A glycine in one of the target's β-strands gives this site its character: having no side chain, it leaves its backbone open to a partner. The target is a carboxypeptidase-like regulatory domain-containing protein from a Gemmatimonadota bacterium, and the binder is a nanobody. All structures and binding outcomes described here are computational predictions, and none has been measured.

Target sequence: MIRDWLRGAFRASLTTAGLTLLAVGPLFGQASTGKIQGRVTDAGTGAPVSGAQVLVDGSTLGNLTNDQGFYFINEVPAGLQNVRAQFIGYRPFVIEGQRILAGQTTTLNFELEQTAV

Starting nanobody: QVKLQESGGGLVQPGESLTLSCAVSVRNLSIYALGWYRQAPGKQREMVASISSGGSTEYLDSVKGRFTVSRDNTKNTVKLQMNSLKPEDTAIYYCNAILPSGGNALFYWGQGTQVTVSS

Co-folded model of the target and the binder:
């Protein structure tokens, strides 16, 4: 009876250890980086801005928008980030203090104003 | 580590010309998109000129016809020829390089060079 209870606890401990290992794996991934995605549009027309640059300030990370004005940035450090959108002929715009959650996707959309000529 | 170093800035009179140069420390410049940005006092940084890996160029409307961007992939340089300079062109000019990488793009910046056009 005591030996059977110890075997049950040992199997429960192995199951718990297995779950603990899986939990540690996702926690490490969730603790380190997330993803940003969104769209860049012209604030006056609503049209997509293709080839716009979206940057995580203080780093080299960013991407360019596609023909539909969509972008994504993978492996963004978790925490508070400043995210900048810019393109030739447009006033740059910065979203400051955006919280990035590890293992999650944050949606950030930009409406850029054309510069006066 | 990709490093960019601008040179050729200075103080000039209106109507004069300057050539900015940027040395890019990479093994193969041909895979990078390159560009020039400027930041005037109290203003946000703006794109001035860009040149793709394929050699296609774009310019800010206010500098079209006066500025020319070029690249030399064998010398690892990008240049900005600035003609007919105006006081409103006064800024710190930054060279930039962009590398597609792993579904992202990586952005690299120089420290900048000052261009001052006296009024």
């Amino acid at each position: 009876m005591i030996r059977d209870w110890l075997r049950g606890a040992f199997r429960a401990s192995l199951t718990t250890a297995g779950l603990t290992l899986l939990a540690v794996g996702p926690l490490f991934g969730q603790a380190s980086t997330g993803k940003i995605q969104g769209r860049v549009t012209d604030a006056g027309t609503g049209a997509p801005v293709s080839g716009a640059q979206v940057l995580v300030d203080g780093s080299t990370l960013g991407n360019l928008t596609n023909d539909q004005g969509f972008y994504f940035i993978n492996e963004v450090p978790a925490g508070l980030q400043n995210v900048r959108a810019q393109f030739i002929g447009y006033r740059p715009f910065v979203i400051e203090g955006q919280r990035i959650l590890a293992g999650q996707t944050t949606t950030l959309n930009f409406e850029l104003e054309q510069t006066a000529v | 580590q990709v490093k960019l170093q601008e040179s050729g800035g200075g103080l000039v009179q209106p109507g004069e010309s300057l050539t900015l140069s940027c040395a890019v420390s990479v093994r193969n410049l041909s895979i990078y998109a390159l560009g020039w940005y400027r930041q005037a006092p109290g203003k946000q940084r703006e794109m001035v000129a860009s040149i793709s890996s394929g050699g296609s160029t774009e310019y800010l409307d206010s500098v079209k016809g006066r500025f020319t961007v070029s690249r030399d992939n064998t010398k690892n340089t990008v240049k900005l020829q600035m003609n007919s300079l105006k006081p409103e062109d006064t800024a710190i000019y930054y060279c930039n390089a962009i590398l597609p990488s792993g579904g992202n793009a990586l952005f690299y910046w120089g420290q900048g060079t000052q261009v001052t056009v006296s009024s």

Residues are numbered sequentially along each chain, without an antibody scheme. The glycine is target Gly62, and the nanobody's third hypervariable loop, CDR3, runs alongside it from Gly103 to Tyr108. In the nanobody framework, Tyr37 hydrogen-bonds to target Gln53, Gln44 rests against target Pro92, and Met47 and Leu60 meet a hydrophobic patch formed by target Phe87 and Ile88. Each candidate carries one mutation in the nanobody, made on the best design so far and compared with it.

## Candidate 1: Phe107Tyr

Phe107 in CDR3 lies against target Gln53, Leu55 and Gly62, and its backbone hydrogen-bonds to that of target Thr60. With tyrosine here, predicted affinity falls sharply. No reliable bound arrangement emerges, so the cause is uncertain, but the added hydroxyl may lack room or a polar partner.

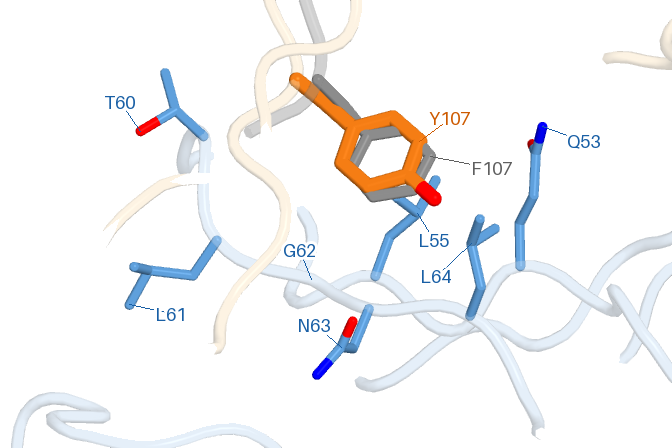
Phe107Tyr is shown with the old side chain in gray, the new one in orange, and target residues, including Gln53, Leu55 and Gly62, in blue. Here and below, any dashes link polar atoms that lie close in one sampled model; only those that persist from model to model count as bonds in the text.

## Candidate 2: Phe107Met

Methionine replaces the same ring over target Gln53, Leu55 and Gly62. Predicted affinity falls steeply. Yet methionine keeps these contacts and the backbone bond and reaches target Asn63, while binder Ile98 now meets target Gln53. The contacts do not explain the loss; a flexible chain may cover this surface less snugly than a flat ring.

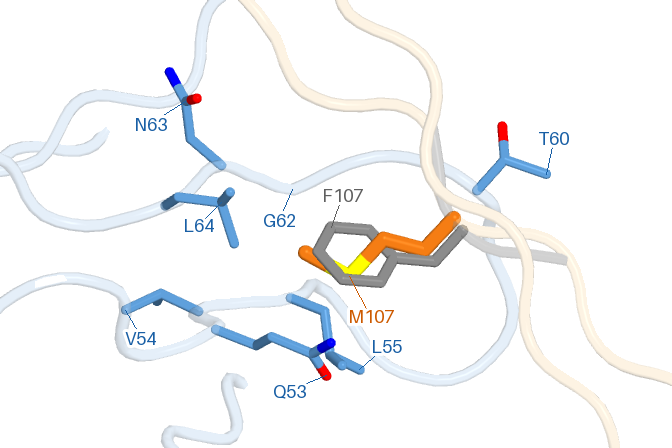
Phe107Met is shown among target Gln53, Leu55, Gly62 and Asn63.

## Candidate 3: Phe107Thr

Threonine, small and branched, takes the place of the phenylalanine beside target Leu55 and Gly62. The fall in predicted affinity is large, and the nanobody cannot be placed with confidence. Threonine is probably too short and polar to stand in for the ring.

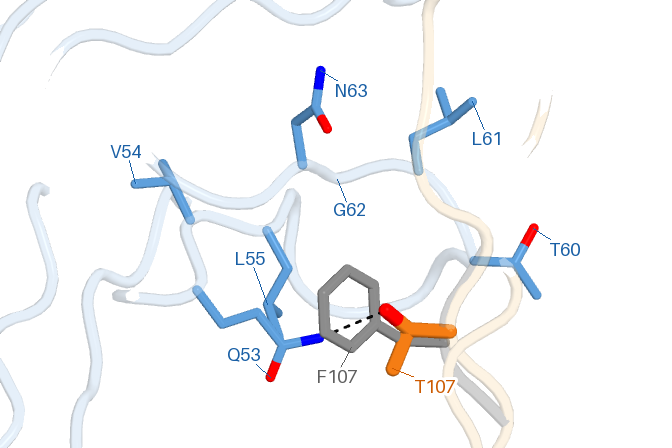
Phe107Thr appears beside target Gln53, Leu55, Thr60 and Gly62.

## Candidate 4: Glu58Leu

Glu58 in CDR2, which only grazes target Ile88, becomes leucine. Predicted affinity rises, and the mutation is carried forward. Leu58 settles against target Phe87, suggesting that a nonpolar side chain suits this hydrophobic patch better than a carboxylate, which is costly to remove from water.

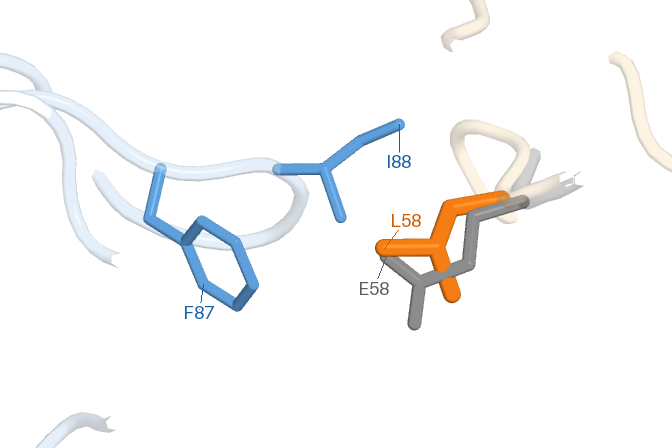
Glu58Leu is shown with target Phe87 and Ile88.

## Candidate 5: Ala105Leu

In the best design so far, Ala105 in CDR3 pairs its backbone with target Gly62 and touches target Asn63. When it becomes leucine, predicted affinity falls. Leucine keeps both interactions and adds target Leu64, and binder Gln44 gains a hydrogen bond to target Arg84. However, binder Asn104 loses target Ile73 and binder Phe107 loses target Asn63, so the extra bulk may unseat its neighbours.

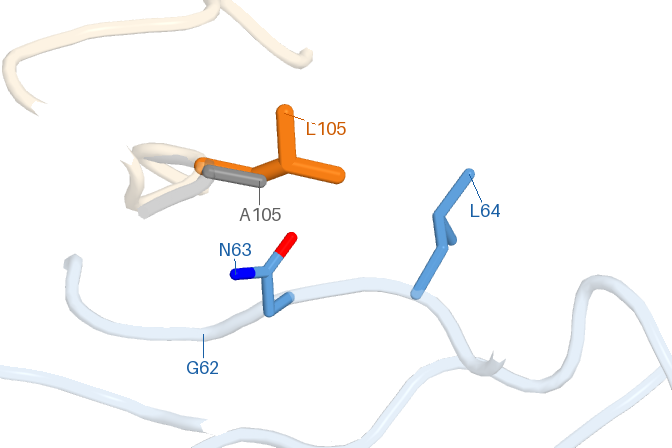
Ala105Leu is shown against target Gly62, Asn63 and Leu64.

## Candidate 6: Gly102Ser

Serine adds a side chain to Gly102, a CDR3 residue in marginal contact with target Asn74. Predicted affinity falls. The serine finds no consistent partner, and binder Leu58 loses its contact with target Phe87. Glycine may permit a loop shape that helps position the whole nanobody.

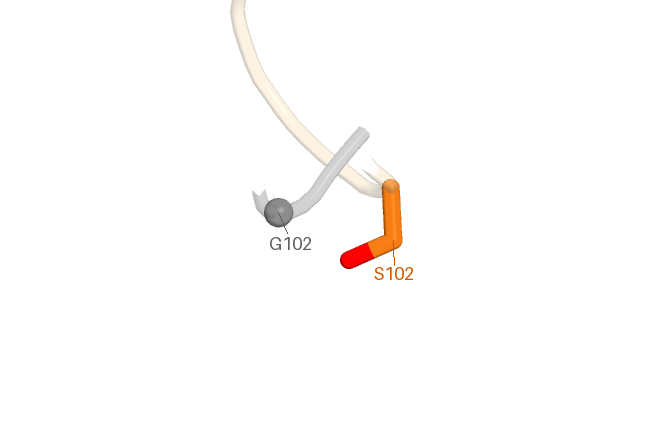
Gly102Ser is shown with the old binder laid onto the new pose and no target residue near enough to draw.

## Candidate 7: Asn104Ser

Asn104 in CDR3 sits against target Ile73 and Asn74 and hydrogen-bonds to the latter's backbone. Shortening it to serine makes predicted affinity fall sharply. That bond survives, and binder Gly102 gains a backbone bond to target Asn74, but the packing at position 104 disappears, as does that of binder Ala105 on target Asn63. Hydrogen bonding alone seems unable to replace the close fit.

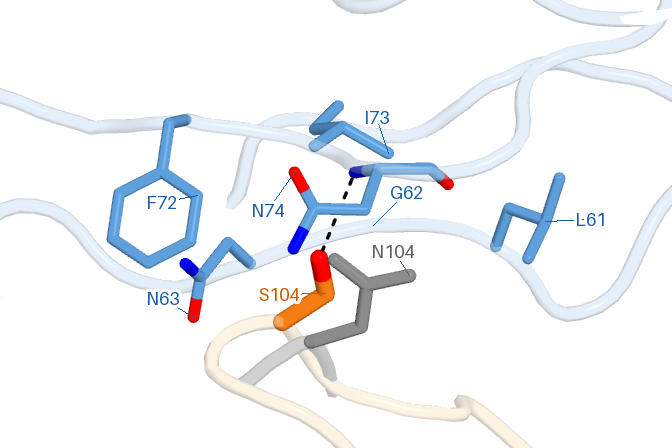
Asn104Ser appears with target Asn63, Ile73 and Asn74.

## Candidate 8: Leu58Phe

Leu58, which rests on target Phe87, is enlarged to phenylalanine. Predicted affinity falls by a wide margin. The new ring loses that contact and only brushes target Ile88, which suggests that shape matters here as well as hydrophobicity.

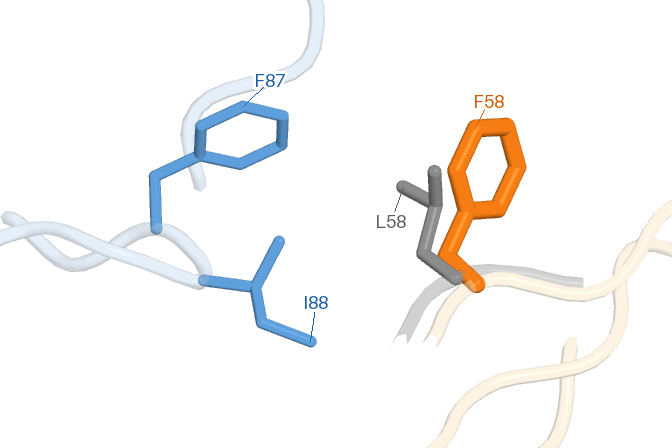
Leu58Phe is shown beside target Phe87 and Ile88.

## Candidate 9: Asn104Tyr

Tyrosine replaces the asparagine that contacts target Ile73 and bonds to the backbone of target Asn74. Predicted affinity is essentially unchanged, and the nanobody keeps Asn104. The tyrosine lies against target Leu61, Asn74 and Glu75, while binder Gly103 switches its hydrogen bond from target Asn63 to the backbone of target Asn74. The new interactions appear to balance those lost.

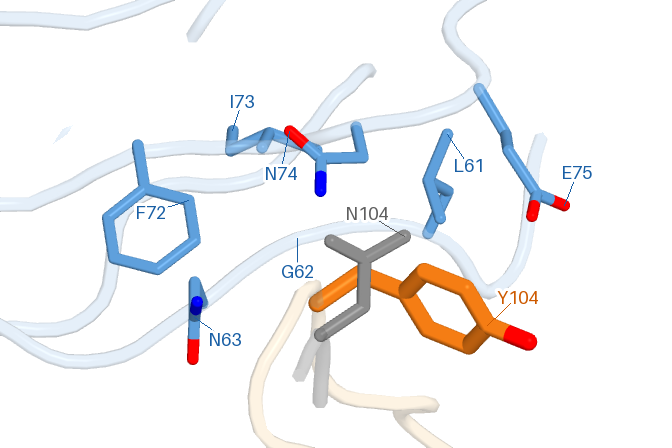
Asn104Tyr is shown among target Leu61, Ile73, Asn74 and Glu75.

## Candidate 10: Asn104Asp

Aspartate preserves the shape of Asn104, next to target Ile73 and Asn74, but turns its amide into a carboxylate. Predicted affinity falls steeply, and no dependable model of the complex results. Plausible causes are the loss of a hydrogen-bond donor and the arrival of a negative charge near target Glu75.

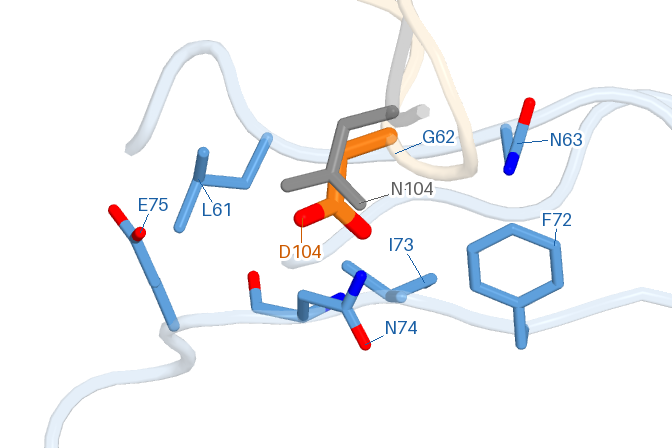
Asn104Asp is laid onto the earlier design's pose, beside target Ile73, Asn74 and Glu75.

## Candidate 11: Gly103Pro

Gly103 in CDR3, whose backbone hydrogen-bonds to target Asn63, becomes proline. A large fall in predicted affinity follows, with the binding geometry left uncertain. Proline restricts backbone angles and lacks an amide hydrogen, and either property could disrupt this part of the loop.

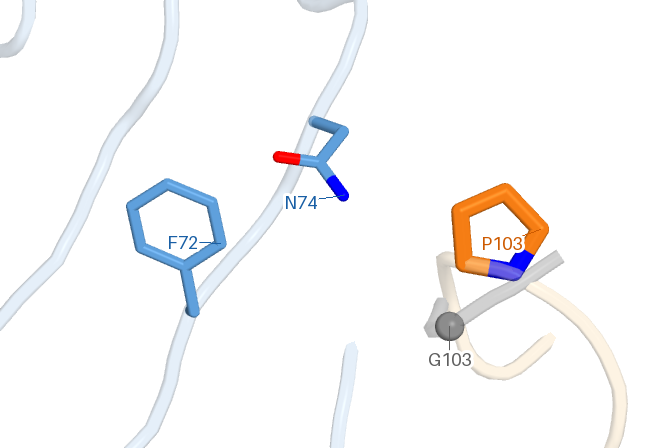
Gly103Pro appears near target Phe72 and Asn74.

## Candidate 12: Leu106Ala

Leu106 in CDR3 leans on target Thr60 and is trimmed to alanine. Predicted affinity falls sharply. Alanine hardly reaches the threonine, and a new contact between binder Ile98 and target Gln53 does not compensate. The leucine may both supply packing and shelter the neighbouring backbone bonds from water.

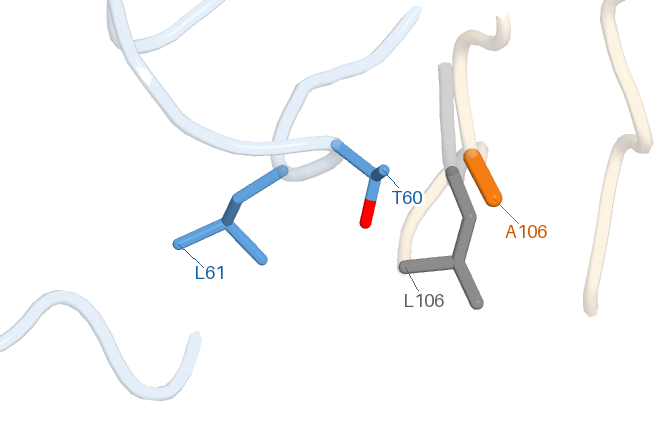
Leu106Ala is shown with target Thr60 and Leu61.

## Candidate 13: Phe107Leu

Leucine replaces Phe107, which in the best design so far covers target Gln53, Leu55, Gly62 and Asn63. Predicted affinity falls heavily, and no trustworthy bound position is found. Taken with the methionine result, this implies that a hydrophobic side chain is insufficient without the ring's breadth and flatness.

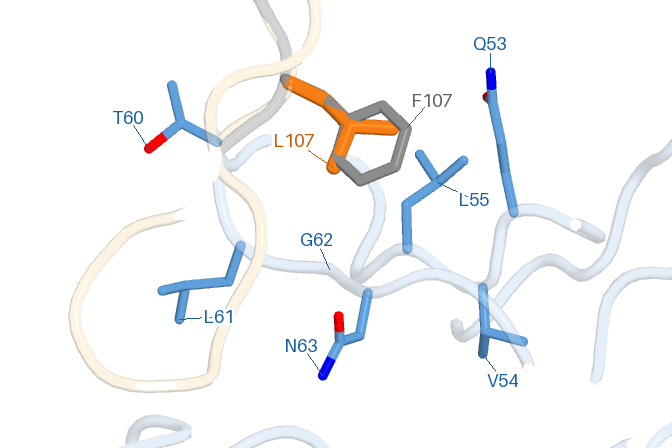
Phe107Leu appears among target Gln53, Leu55, Gly62 and Asn63.

## Candidate 14: Tyr108Thr

Tyr108, at the end of CDR3, lies against target Thr60. With threonine in its place, predicted affinity falls. Little of that contact remains, although binder Tyr37 gains target Gln86 and binder Phe107 gains target Leu64. The shorter side chain probably cannot span the gap.

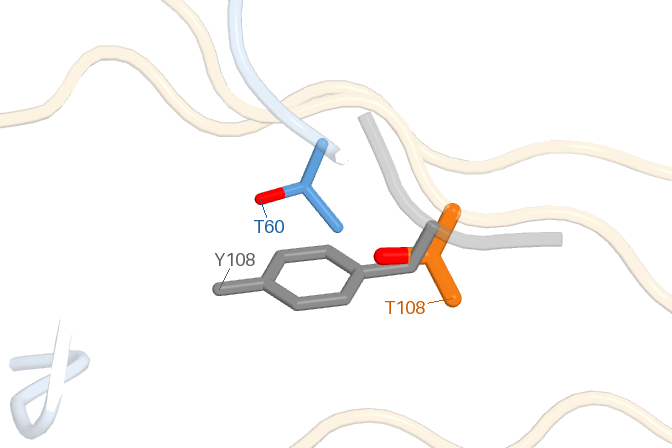
Tyr108Thr is shown next to target Thr60.

## Candidate 15: Phe107Tyr

Tyrosine again replaces the phenylalanine on target Gln53, Leu55, Gly62 and Asn63, now in a nanobody carrying Glu58Leu. Predicted affinity falls sharply, and once more the complex cannot be modelled reliably. The apparent intolerance of the hydroxyl thus holds with either residue at binder position 58.

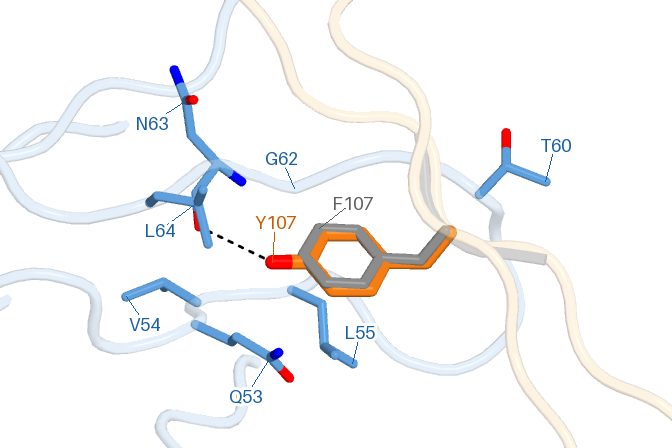
Phe107Tyr is shown with target Gln53, Leu55, Gly62 and Asn63.

## Candidate 16: Tyr108Asn

Asparagine substitutes a small amide for the tyrosine ring on target Thr60. Predicted affinity falls. Like threonine at this position, it makes only glancing contact, supporting the inference that the ring's reach is useful.

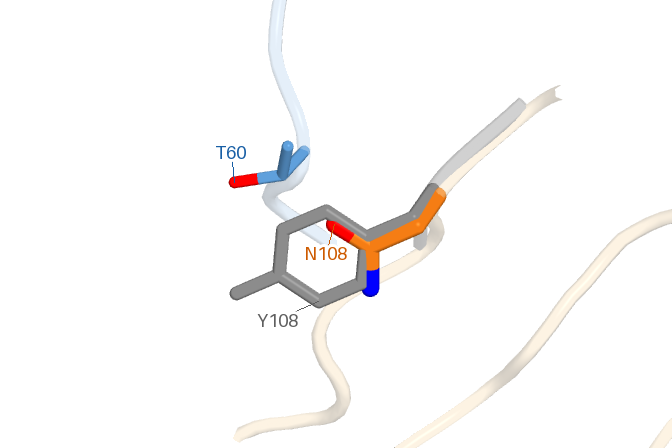
Tyr108Asn appears beside target Thr60.

## Candidate 17: Gly103Met

Gly103, bonded through its backbone to target Asn63, acquires the long side chain of methionine. The result is a fall in predicted affinity. The bond persists and methionine meets target Phe72, but binder Ala105 loses its packing on target Asn63. As with proline, the loop may miss glycine's conformational freedom.

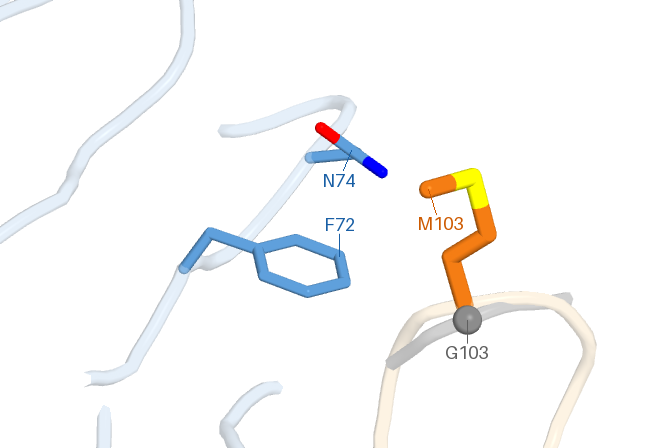
Gly103Met is shown near target Phe72 and Asn74.

## Candidate 18: Leu58Val

Valine shortens the CDR2 side chain that contacts target Phe87. Predicted affinity falls. Val58 rests on target Ile88 instead, and since glutamate and phenylalanine also miss target Phe87, reaching that ring is probably leucine's advantage.

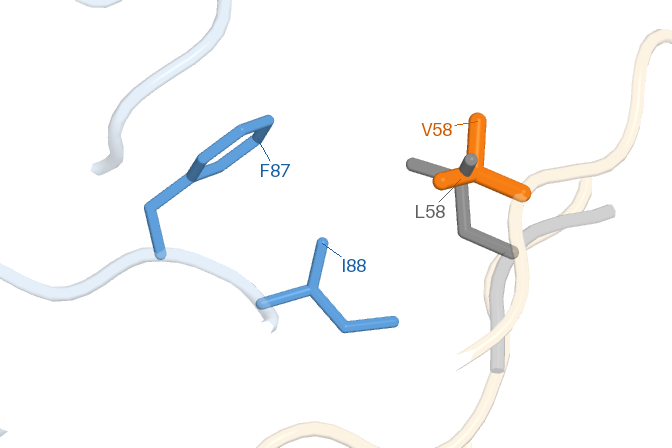
Leu58Val appears with target Phe87 and Ile88.

## Candidate 19: Tyr59Thr

Tyr59 in CDR2, which only skims target Ile88, becomes threonine. Predicted affinity rises, and the mutation is kept. Threonine touches the same residue just as lightly, so its contacts do not explain the gain. An indirect effect on the neighbouring binder residues Leu58 and Leu60 is possible.

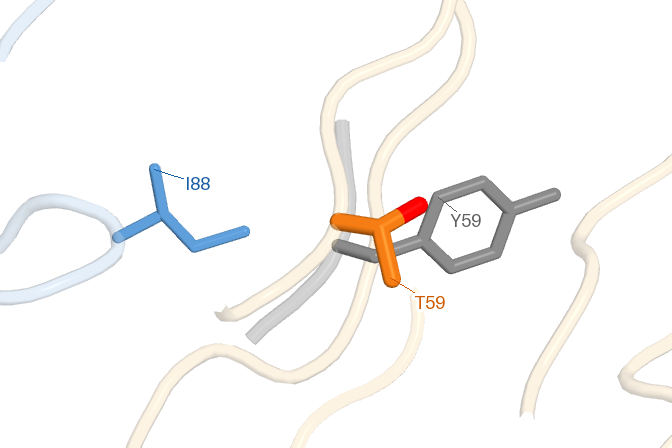
Tyr59Thr is shown beside target Ile88.

## The resulting design

The best design overall is Glu58Leu/Tyr59Thr, with higher predicted affinity than the starting nanobody and a confidently modelled interface.

Final nanobody: QVKLQESGGGLVQPGESLTLSCAVSVRNLSIYALGWYRQAPGKQREMVASISSGGSTLTLDSVKGRFTVSRDNTKNTVKLQMNSLKPEDTAIYYCNAILPSGGNALFYWGQGTQVTVSS

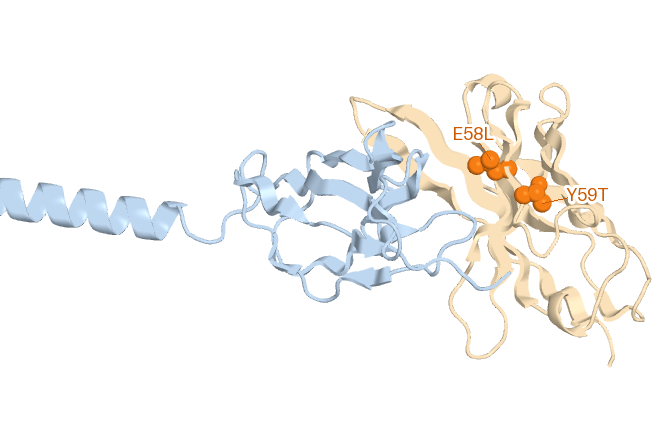
The final complex is shown with the target in pale blue, the binder in pale orange and the side chains of Glu58Leu/Tyr59Thr as orange spheres.

## What the target asks of a binder

The predictions favor a CDR3 that pairs its backbone with target Thr60 and Gly62 and surrounds those bonds with closely fitting side chains. Binder position 107 is especially demanding, with phenylalanine far ahead of tyrosine, methionine, leucine and threonine. Binder Leu106 and Tyr108 appear to supply the reach needed to pack on target Thr60, whereas Gly102, Gly103 and Ala105 are best left small. Position 104 accepts asparagine or tyrosine, both neutral and large enough to pack near target Asn74.

At the hydrophobic patch, the predictions favor leucine at binder position 58, which in the final design contacts both target Phe87 and Ile88, with threonine beside it at 59. The framework residues Tyr37, Gln44, Met47 and Leu60 complete the interface, and binder Arg45 lies near the like charge of target Arg84, but none of these is mutated, so their importance is untested.

The changes to avoid, on these predictions, are added bulk or rigidity at the small CDR3 positions, serine or aspartate at 104, truncation at 106 or 108, and a side chain at 58 that misses target Phe87. Extra contacts alone do not ensure higher predicted affinity, particularly when they displace those the loop already makes.